A nanobody against endoribonuclease YoeB

The target is endoribonuclease YoeB from an Actinomycetes bacterium: MAKRLETFRLTPKAEKDLAHWHRANKAYVEKIDKLIGAIMTSPFEGIGKPEQLVGILEGHWSRRISGKDRLVYYVDGSELVVTQLRHHY

The starting nanobody, numbered sequentially like the target, was: QVQLQESGGGLVQPGGSLRLSCAASGRTLNYYGDGWFRQAPGKGREFVASIFRIDGDTDYTDSVKGRFTISRDNAKNTMYLQMNNLKPEDTATYYCARFQTLSNFSSPERAAHWGQGTQVTVSS

The two are predicted to dock like this:
């Protein structure tokens, strides 16, 4: 059983992405909120099709927000660190 | 843990102004919204105004638009509600709230922390 996380934070890039969705599509913000709650409970399984990333993003995971937009994160001890909330080309 | 403390309430005549303050003390690591709610006797807590931490975006209930302004001083960890052109209908106990959710700052059941309330009475 995966360990529950105790805290989370967003990097500056992820905060910028969140502010974008807050203005552009509040339904995405609600989905992101739900995904964070799910990750805090079970970091590597659950909703949003958890996917472990490879290459330079080794150690990171993703969850689907919608379309091409992903919540990208890693776990540092008991802290969830969200690094991206928006697809970037 | 965070504690929220309101101040600035009082008696005022119709058309007058008050400025409410909500000082936060203690540690809040992950919050995304602050807001003001009010409660008249016999009624539930009604949303008044909210402010999004990341970019300062604000929202107001319709009956206070153009009269009330929510703001934040991050250096003082204090939120304000400037209330102008007060009406008897604004009479209530005003509460500040802090949200750890990413949205829905108008829903009192989503608030993580509440202040104790400050009374605002608008009367001739």
């Amino acid at each position: 059983m995966a360990k529950r996380l105790e805290t989370f934070r967003l990097t500056p890039k992820a905060e910028k992405d969140l502010a974008h969705w807050h203005r552009a599509n509040k339904a995405y913000v609600e989905k992101i909120d739900k995904l964070i709650g799910a990750i805090m409970t079970s970091p590597f399984e659950g909703i949003g099709k958890p996917e472990q990333l490879v290459g330079i993003l080794e150690g990171h995971w993703s969850r689907r927000i919608s379309g091409k937009d992903r919540l990208v994160y890693y776990v540092d001890g008991s802290e969830l660190v969200v690094t991206q909330l928006r697809h970037h080309y | 843990q965070v504690q929220l403390q309101e101040s600035g309430g009082g008696l005022v005549q119709p058309g007058g102004s008050l400025r409410l303050s909500c000082a936060a003390s203690g540690r809040t690591l992950n919050y995304y919204g602050d807001g003001w709610f009010r409660q008249a006797p016999g009624k539930g807590r009604e949303f008044v105004a909210s402010i999004f931490r990341i970019d300062g975006d604000t929202d107001y209930t319709d009956s206070v638009k153009g009269r009330f302004t929510i703001s934040r001083d991050n250096a003082k960890n204090t939120m304000y509600l400037q209330m102008n052109n007060l009406k008897p209908e604004d009479t209530a106990t005003y509460y500040c709230a802090r949200f750890q959710t990413l949205s829905n700052f108008s829903s009192p059941e989503r608030a993580a922390h509440w202040g104790q309330g400050t009374q605002v009475t608008v009367s001739s």

All structures and binding outcomes here are computed predictions, and none comes from an experiment.

The first round examined Y32N, L102E and N104P. Predicted binding fell far below that of the starting design, which remained the reference. The binder's Y32 in CDR1 had rested against target F8, L10 and L18, and its L102 in CDR3 against target L18, I32 and D33, while N104 only grazed target E30. The variant could not be placed reliably. Polar groups probably suited this greasy patch poorly, particularly a glutamate beside the acidic D33.

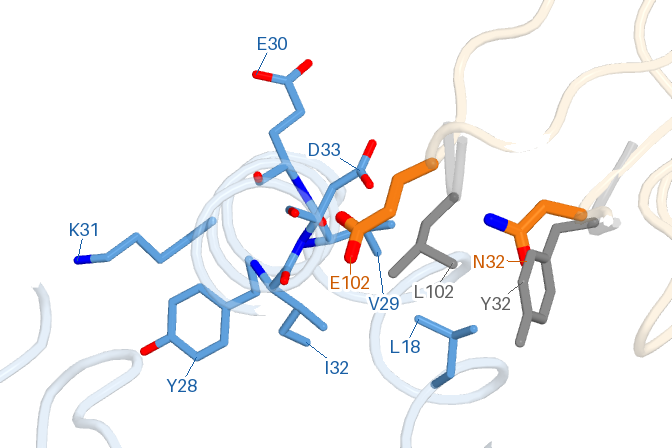
L102E and Y32N are overlaid on the earlier pose near target L18, I32 and D33, with old side chains gray, new ones orange and target residues blue. Only one of the repeated predictions is pictured each time, with dashes for its possible hydrogen bonds; the text goes by what most predictions agree on, which may be fewer bonds.

With N30P, I54V and S106T, the modelled complex was far tighter, and this variant became the reference. In CDR1, proline gave up the asparagine's hydrogen bond to the target's F8 backbone and leaned on R9. In CDR2, valine kept target E15 and A19 but lost L18, while position 106 stayed clear of the target. Binder D55 and S103 gained hydrogen bonds to target H22 and D33, respectively. Proline may have stiffened its loop, but no single substitution could be credited.

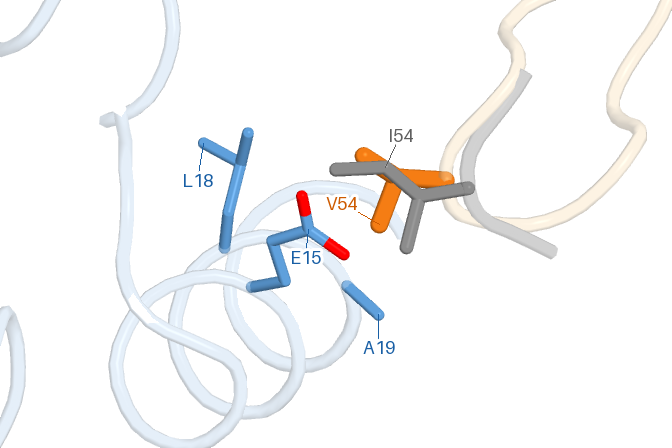
I54V is shown with target E15, L18 and A19.

T28S, P30N and V54I were expected to weaken binding greatly and were dropped. Position 28 made no lasting contact either way. Binder N30 regained its bond to the target's F8 backbone and I54 reached L18 again, but binder Y32 and D55 lost hydrogen bonds to target L10 and H22. Since T106 remained, the previous gain probably owed more to position 30, position 54 or both.

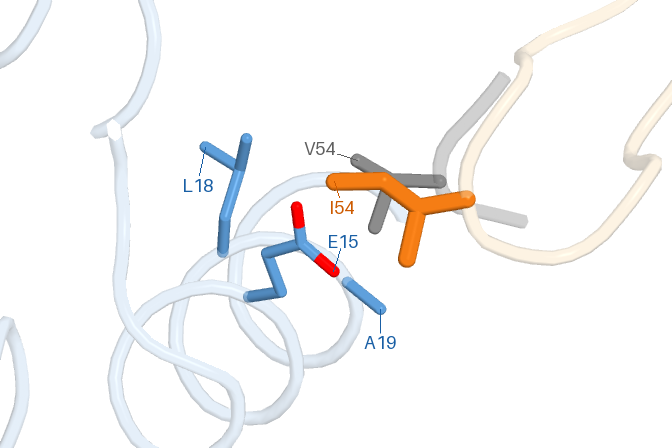
V54I is shown with target E15, L18 and A19.

Next came L102A, which left predicted binding about the same and was not kept. Leucine had touched target F8, L18, D33 and I36, whereas alanine reached only V29 and D33, retaining the backbone hydrogen bond to D33. The pose shifted, and binder Y32 picked up target L18 and D33, perhaps compensating for the smaller side chain.

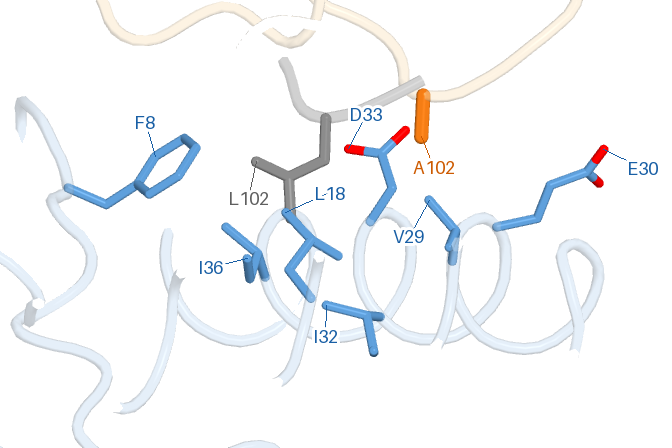
L102A is shown with target F8, L18, V29, D33 and I36.

The complex carrying P30N, F52N and T106S was computed to be far weaker, so the reference stood. Binder N30 still touched target R9, and position 106 touched nothing steadily. In CDR2, F52 had lain against target L18 and H22, but asparagine offered only a hydrogen bond to H22, and binder D55 and D57 lost that histidine. Removing the ring was a plausible cause, though the proline went too.

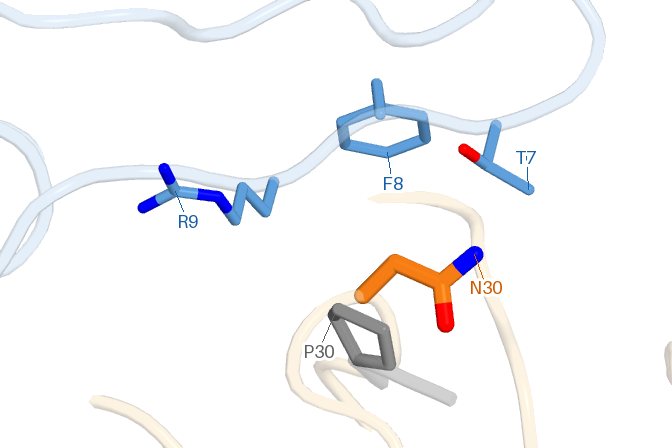
P30N is shown with target T7, F8 and R9.

F52Y was expected to make little difference and was set aside. Tyrosine met target L18 and H22 just as phenylalanine had, suggesting that the ring did the work and the hydroxyl was merely tolerated.

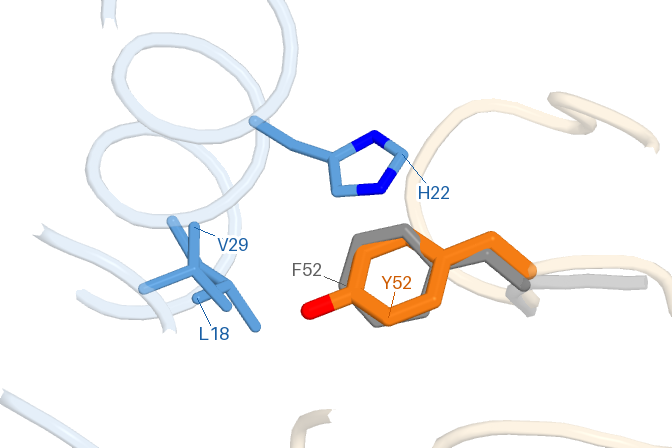
F52Y is shown with target L18, H22 and V29.

The seventh round examined Y32P, R53E and Q100E. Predicted binding was greatly diminished, and the variant was discarded. No dependable pose emerged, so the explanation rests on the old contacts. Proline removed the binder ring that had covered target F8 and L10, and R53E set an acid opposite target E15, formerly its salt-bridge partner. Either could have been costly, whereas binder Q100 had only brushed target F8.

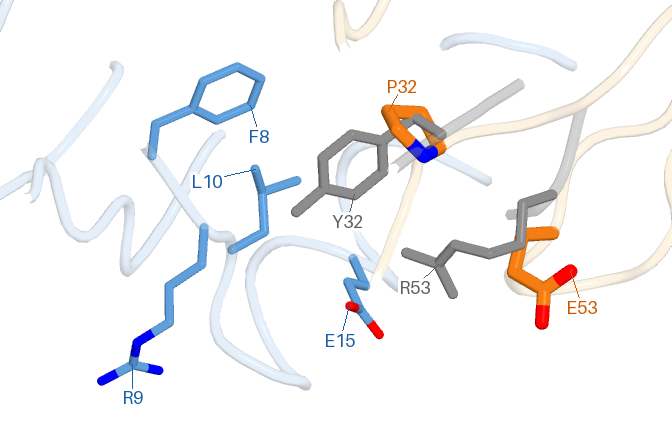
Y32P and R53E are shown with target F8, L10 and E15.

With F52L, L102N and R110S, the complex was predicted to be much weaker, and the reference was unchanged. The binder's placement was again uncertain. It had lost the ring beside target L18 and H22, the nonpolar side chain beside F8 and I36, and the salt bridge from its R110 to target D33. These effects could not be separated.

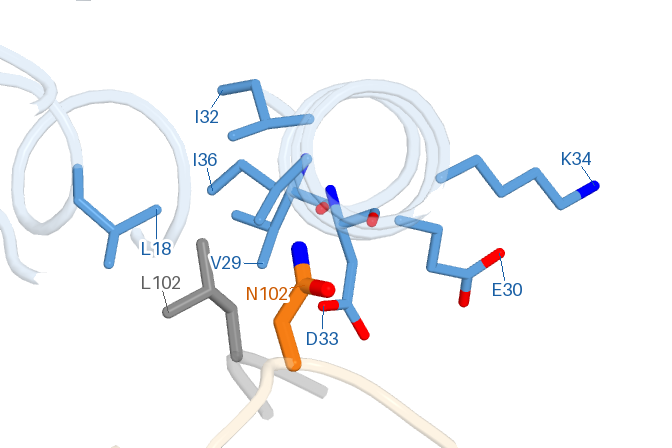
L102N is overlaid on the earlier pose near target L18, I32, D33 and I36.

L102I was expected to strengthen binding, and it entered the reference. Isoleucine kept target F8, L18, D33 and I36 and added I32, while binder Y32 gained target E15. The backbone hydrogen bonds from binder 102 and 103 to target D33 disappeared. Branching close to the backbone apparently fitted this nonpolar patch well enough to outweigh them.

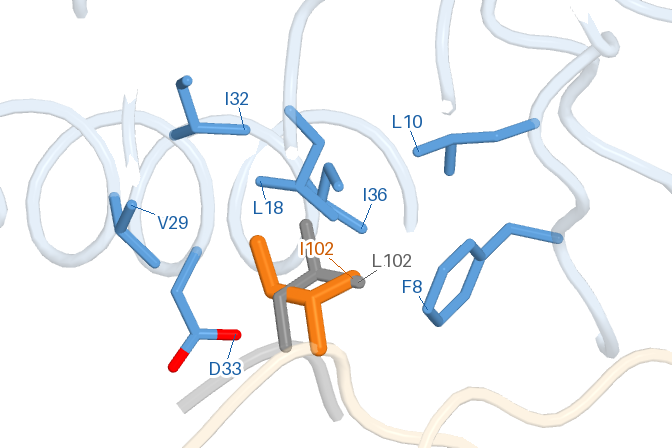
L102I is shown with target F8, L18, I32, D33 and I36.

I102M followed. It sharply reduced predicted binding and was rejected. Methionine reached target L10 and restored the backbone bond to D33, but lost I32. Binder Y32 also lost its bond to the target's L10 backbone and its contact with E15. The longer, more flexible chain may have crowded the tyrosine, so being hydrophobic was seemingly not enough.

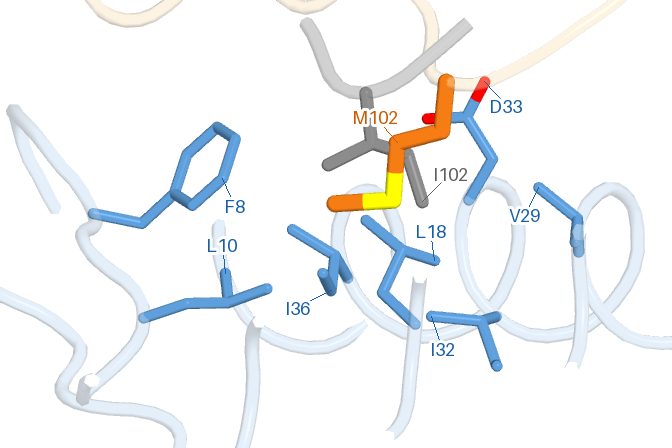
I102M is shown with target F8, L10, L18, I32 and I36.

The S103A complex was modelled as about as tight as the reference, which stayed in place. The binder's serine had formed a hydrogen bond with target D33, while alanine only skimmed V29 and D33. That bond was probably worth little, as is common where water competes for the same groups.

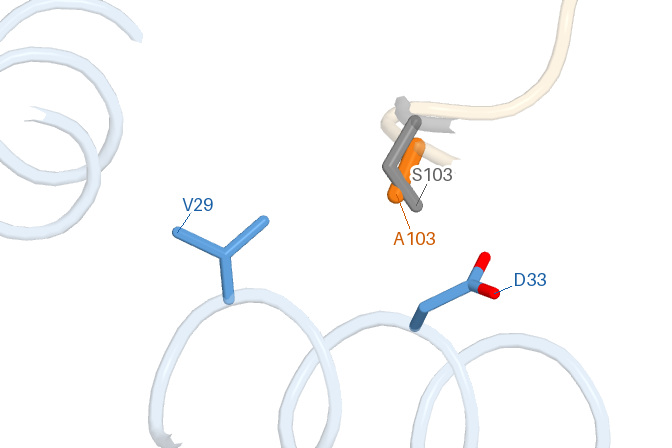
S103A is shown with target V29 and D33.

F52Y, now alongside I102, was again expected to leave binding much as it was, and was not adopted. The ring still lay against target L18 and H22. Binder V54 gained a contact with L18, to no evident benefit.

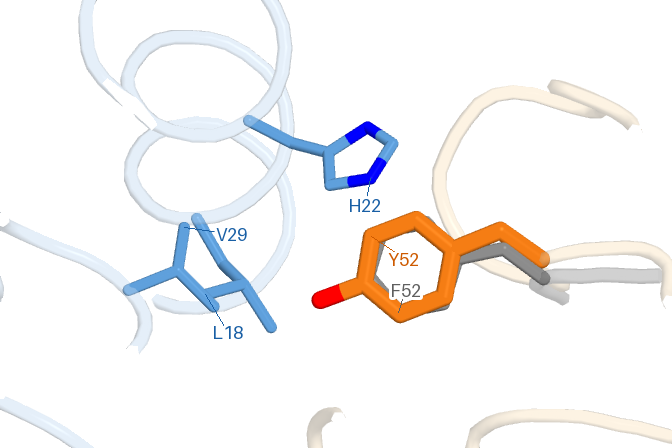
F52Y is shown with target L18, H22 and V29.

Then I102V was examined. Predicted binding was essentially unaffected, and isoleucine stayed. Valine touched the same target residues, F8, L18, I32, D33 and I36, and made the backbone bond to D33. Both side chains branch at the beta carbon, suggesting that this shape mattered more than isoleucine's extra carbon.

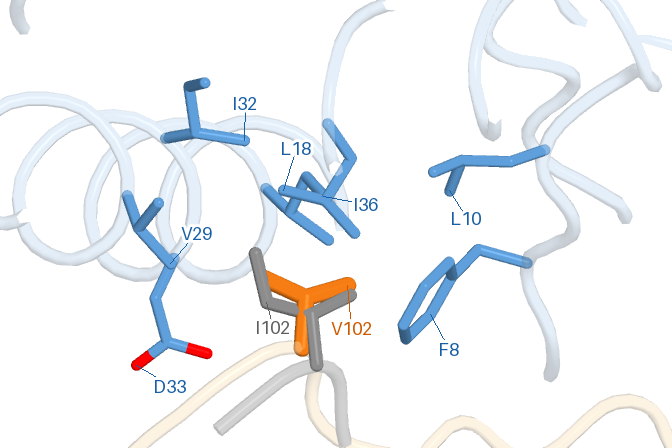
I102V is shown with target F8, L18, I32, D33 and I36.

With Y32W, R53I and D55E, the computed complex was far weaker, and none was retained. Tryptophan still covered target F8 and L10 and bonded to E15, but lacked tyrosine's bond to the L10 backbone. Binder I53 lost the salt bridge to target E15 and found no other partner. Binder E55 exchanged a hydrogen bond to target H22 for a salt bridge to R23. The new contacts apparently did not make up for the old.

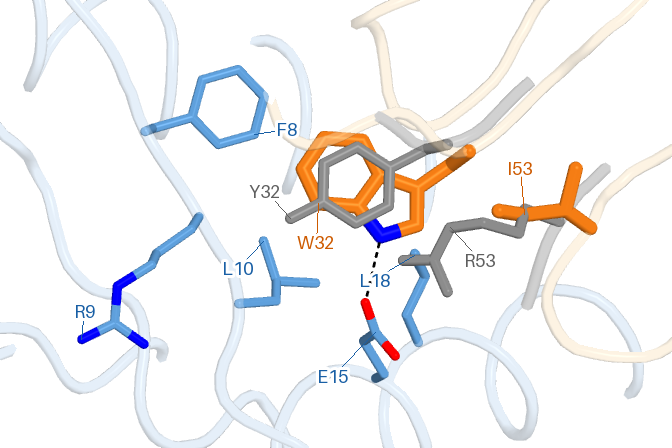
Y32W and R53I are shown with target F8, R9, L10 and E15.

F52Y, S103A and F105H together were expected to strengthen binding, and they gave a new reference. Binder Y52 kept target L18 and H22, A103 rested against target D33, and position 105 had no lasting contact before or after. Binder V54, D55 and I102 gained close contacts with target L18, H22 and V29, respectively. The first two substitutions had each been neutral alone, so H105 or the combination may have helped, but the contacts did not settle which.

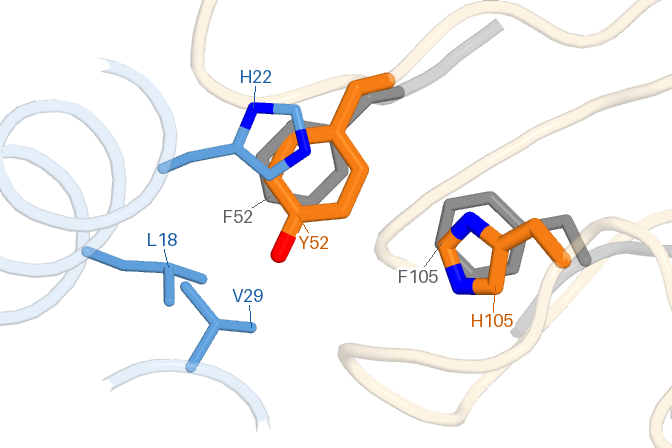
F52Y and F105H are shown with target L18, H22 and V29.

The sixteenth round examined Y32S, Y52R and I102Q. Predicted binding dropped steeply, and the reference held. No trustworthy arrangement was found. All three original binder residues had touched the target's nonpolar surface around F8 and L18, which polar or charged replacements would probably cover poorly.

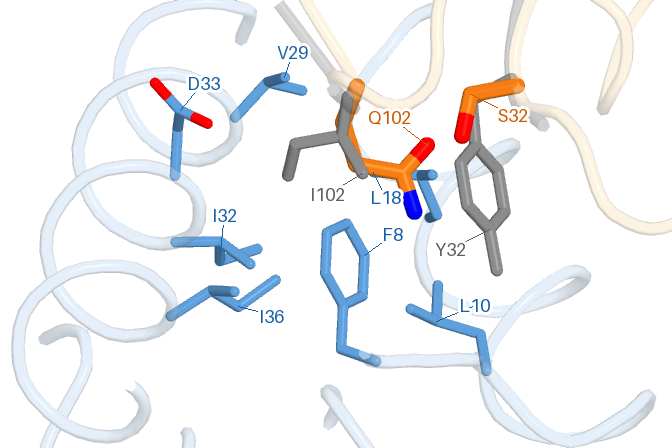
I102Q and Y32S are overlaid on the earlier pose near target F8, L10, L18 and I36.

The complex with Y32W, Y52F and V54A was modelled as much weaker and was passed over. Binder F52 kept tyrosine's contacts, and the two rings had been interchangeable before, so suspicion fell on the other substitutions. Tryptophan again lacked the bond to the target's L10 backbone, and alanine scarcely reached target E15, L18 and A19, where valine had fitted closely.

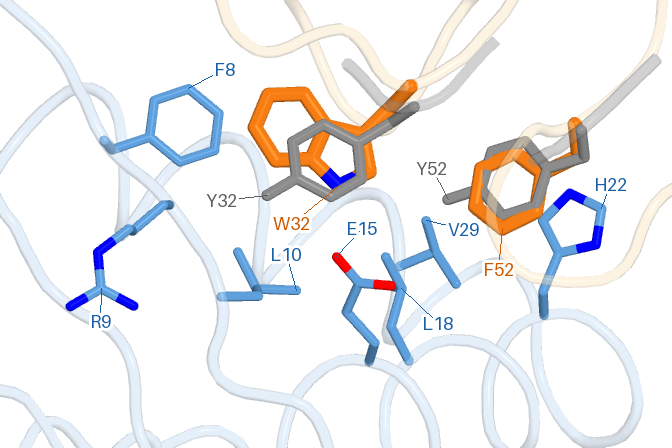
Y32W and Y52F are shown with target F8, L10, L18 and H22.

D55E, D57E and Q100R were expected to weaken binding considerably and were not carried forward. Binder E55 formed a salt bridge with target R23 but lost the hydrogen bond to H22. Binder E57 bonded to H22 and kept the salt bridge to target K26, while R100 hardly met the target. Binder Y52 and I102 lost target L18 and V29, respectively. The longer acids may have disturbed the nonpolar packing despite their suitable charge.

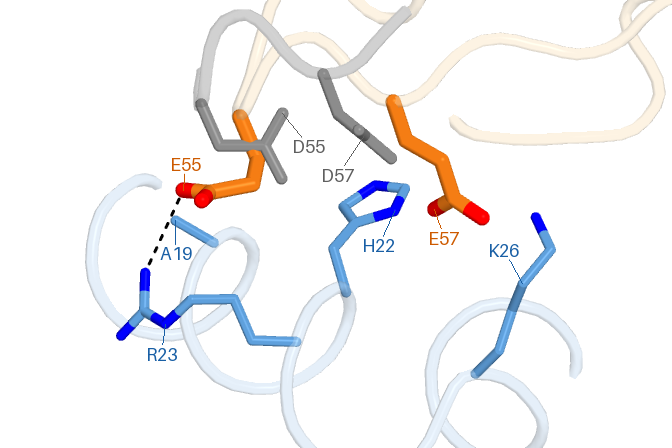
D55E and D57E are shown with target A19, H22, R23 and K26.

V54R, D57R and N104F were then examined. Predicted binding was greatly reduced, leaving the reference as it was. The variant had no reliable pose. Arginine at binder 57 replaced the partner of target K26 with a like charge, and arginine at 54 was probably too bulky beside target A19. Binder N104 had only grazed the target, so the effect of phenylalanine was unclear.

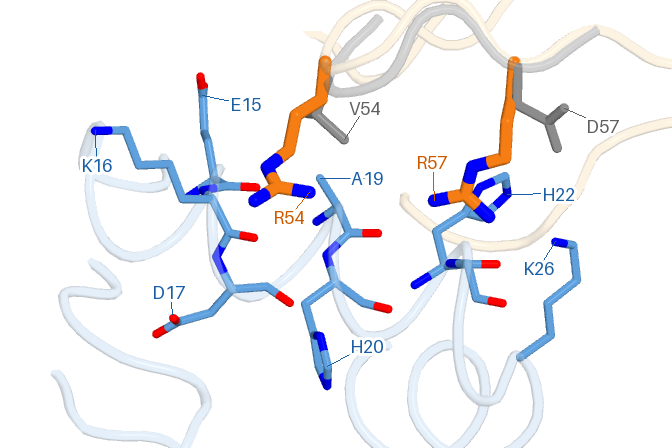
V54R and D57R are overlaid on the earlier pose near target E15, A19, H22 and K26.

The best design came from round fifteen and carried N30P, F52Y, I54V, L102I, S103A, F105H and S106T. It had a confidently modelled interface and was predicted to bind far better than the start.

Its sequence was: QVQLQESGGGLVQPGGSLRLSCAASGRTLPYYGDGWFRQAPGKGREFVASIYRVDGDTDYTDSVKGRFTISRDNAKNTMYLQMNNLKPEDTATYYCARFQTIANHTSPERAAHWGQGTQVTVSS

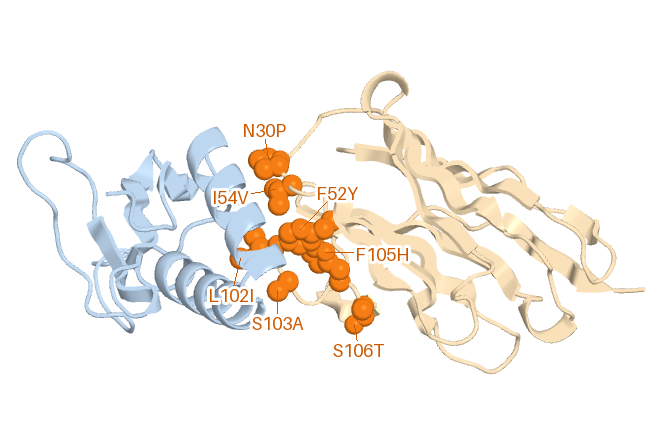
The whole final complex is shown with the target pale blue, the binder pale orange and side chains that differ from the start as orange spheres.

For this target, the predictions favor covering the nonpolar surface of F8, L10, L18, I32 and I36 with well-fitted side chains. The clearest preferences are a beta-branched isoleucine or valine at binder 102 and either phenylalanine or tyrosine at 52, against target L18 and H22. Position 103 accepts serine or alanine.

On evidence from combined substitutions, the predictions also favor binder Y32, with its hydrogen bond to the target's L10 backbone, P30 beside target R9, and V54 beside target A19. Around these, binder R53 complements target E15, and the short acids D55 and D57 meet target H22 and K26. They argue against methionine at 102 and, less directly, against tryptophan at 32, polar residues at 32, 52 or 102, longer acids at 55 and 57, and reversed charges at 53 or 57.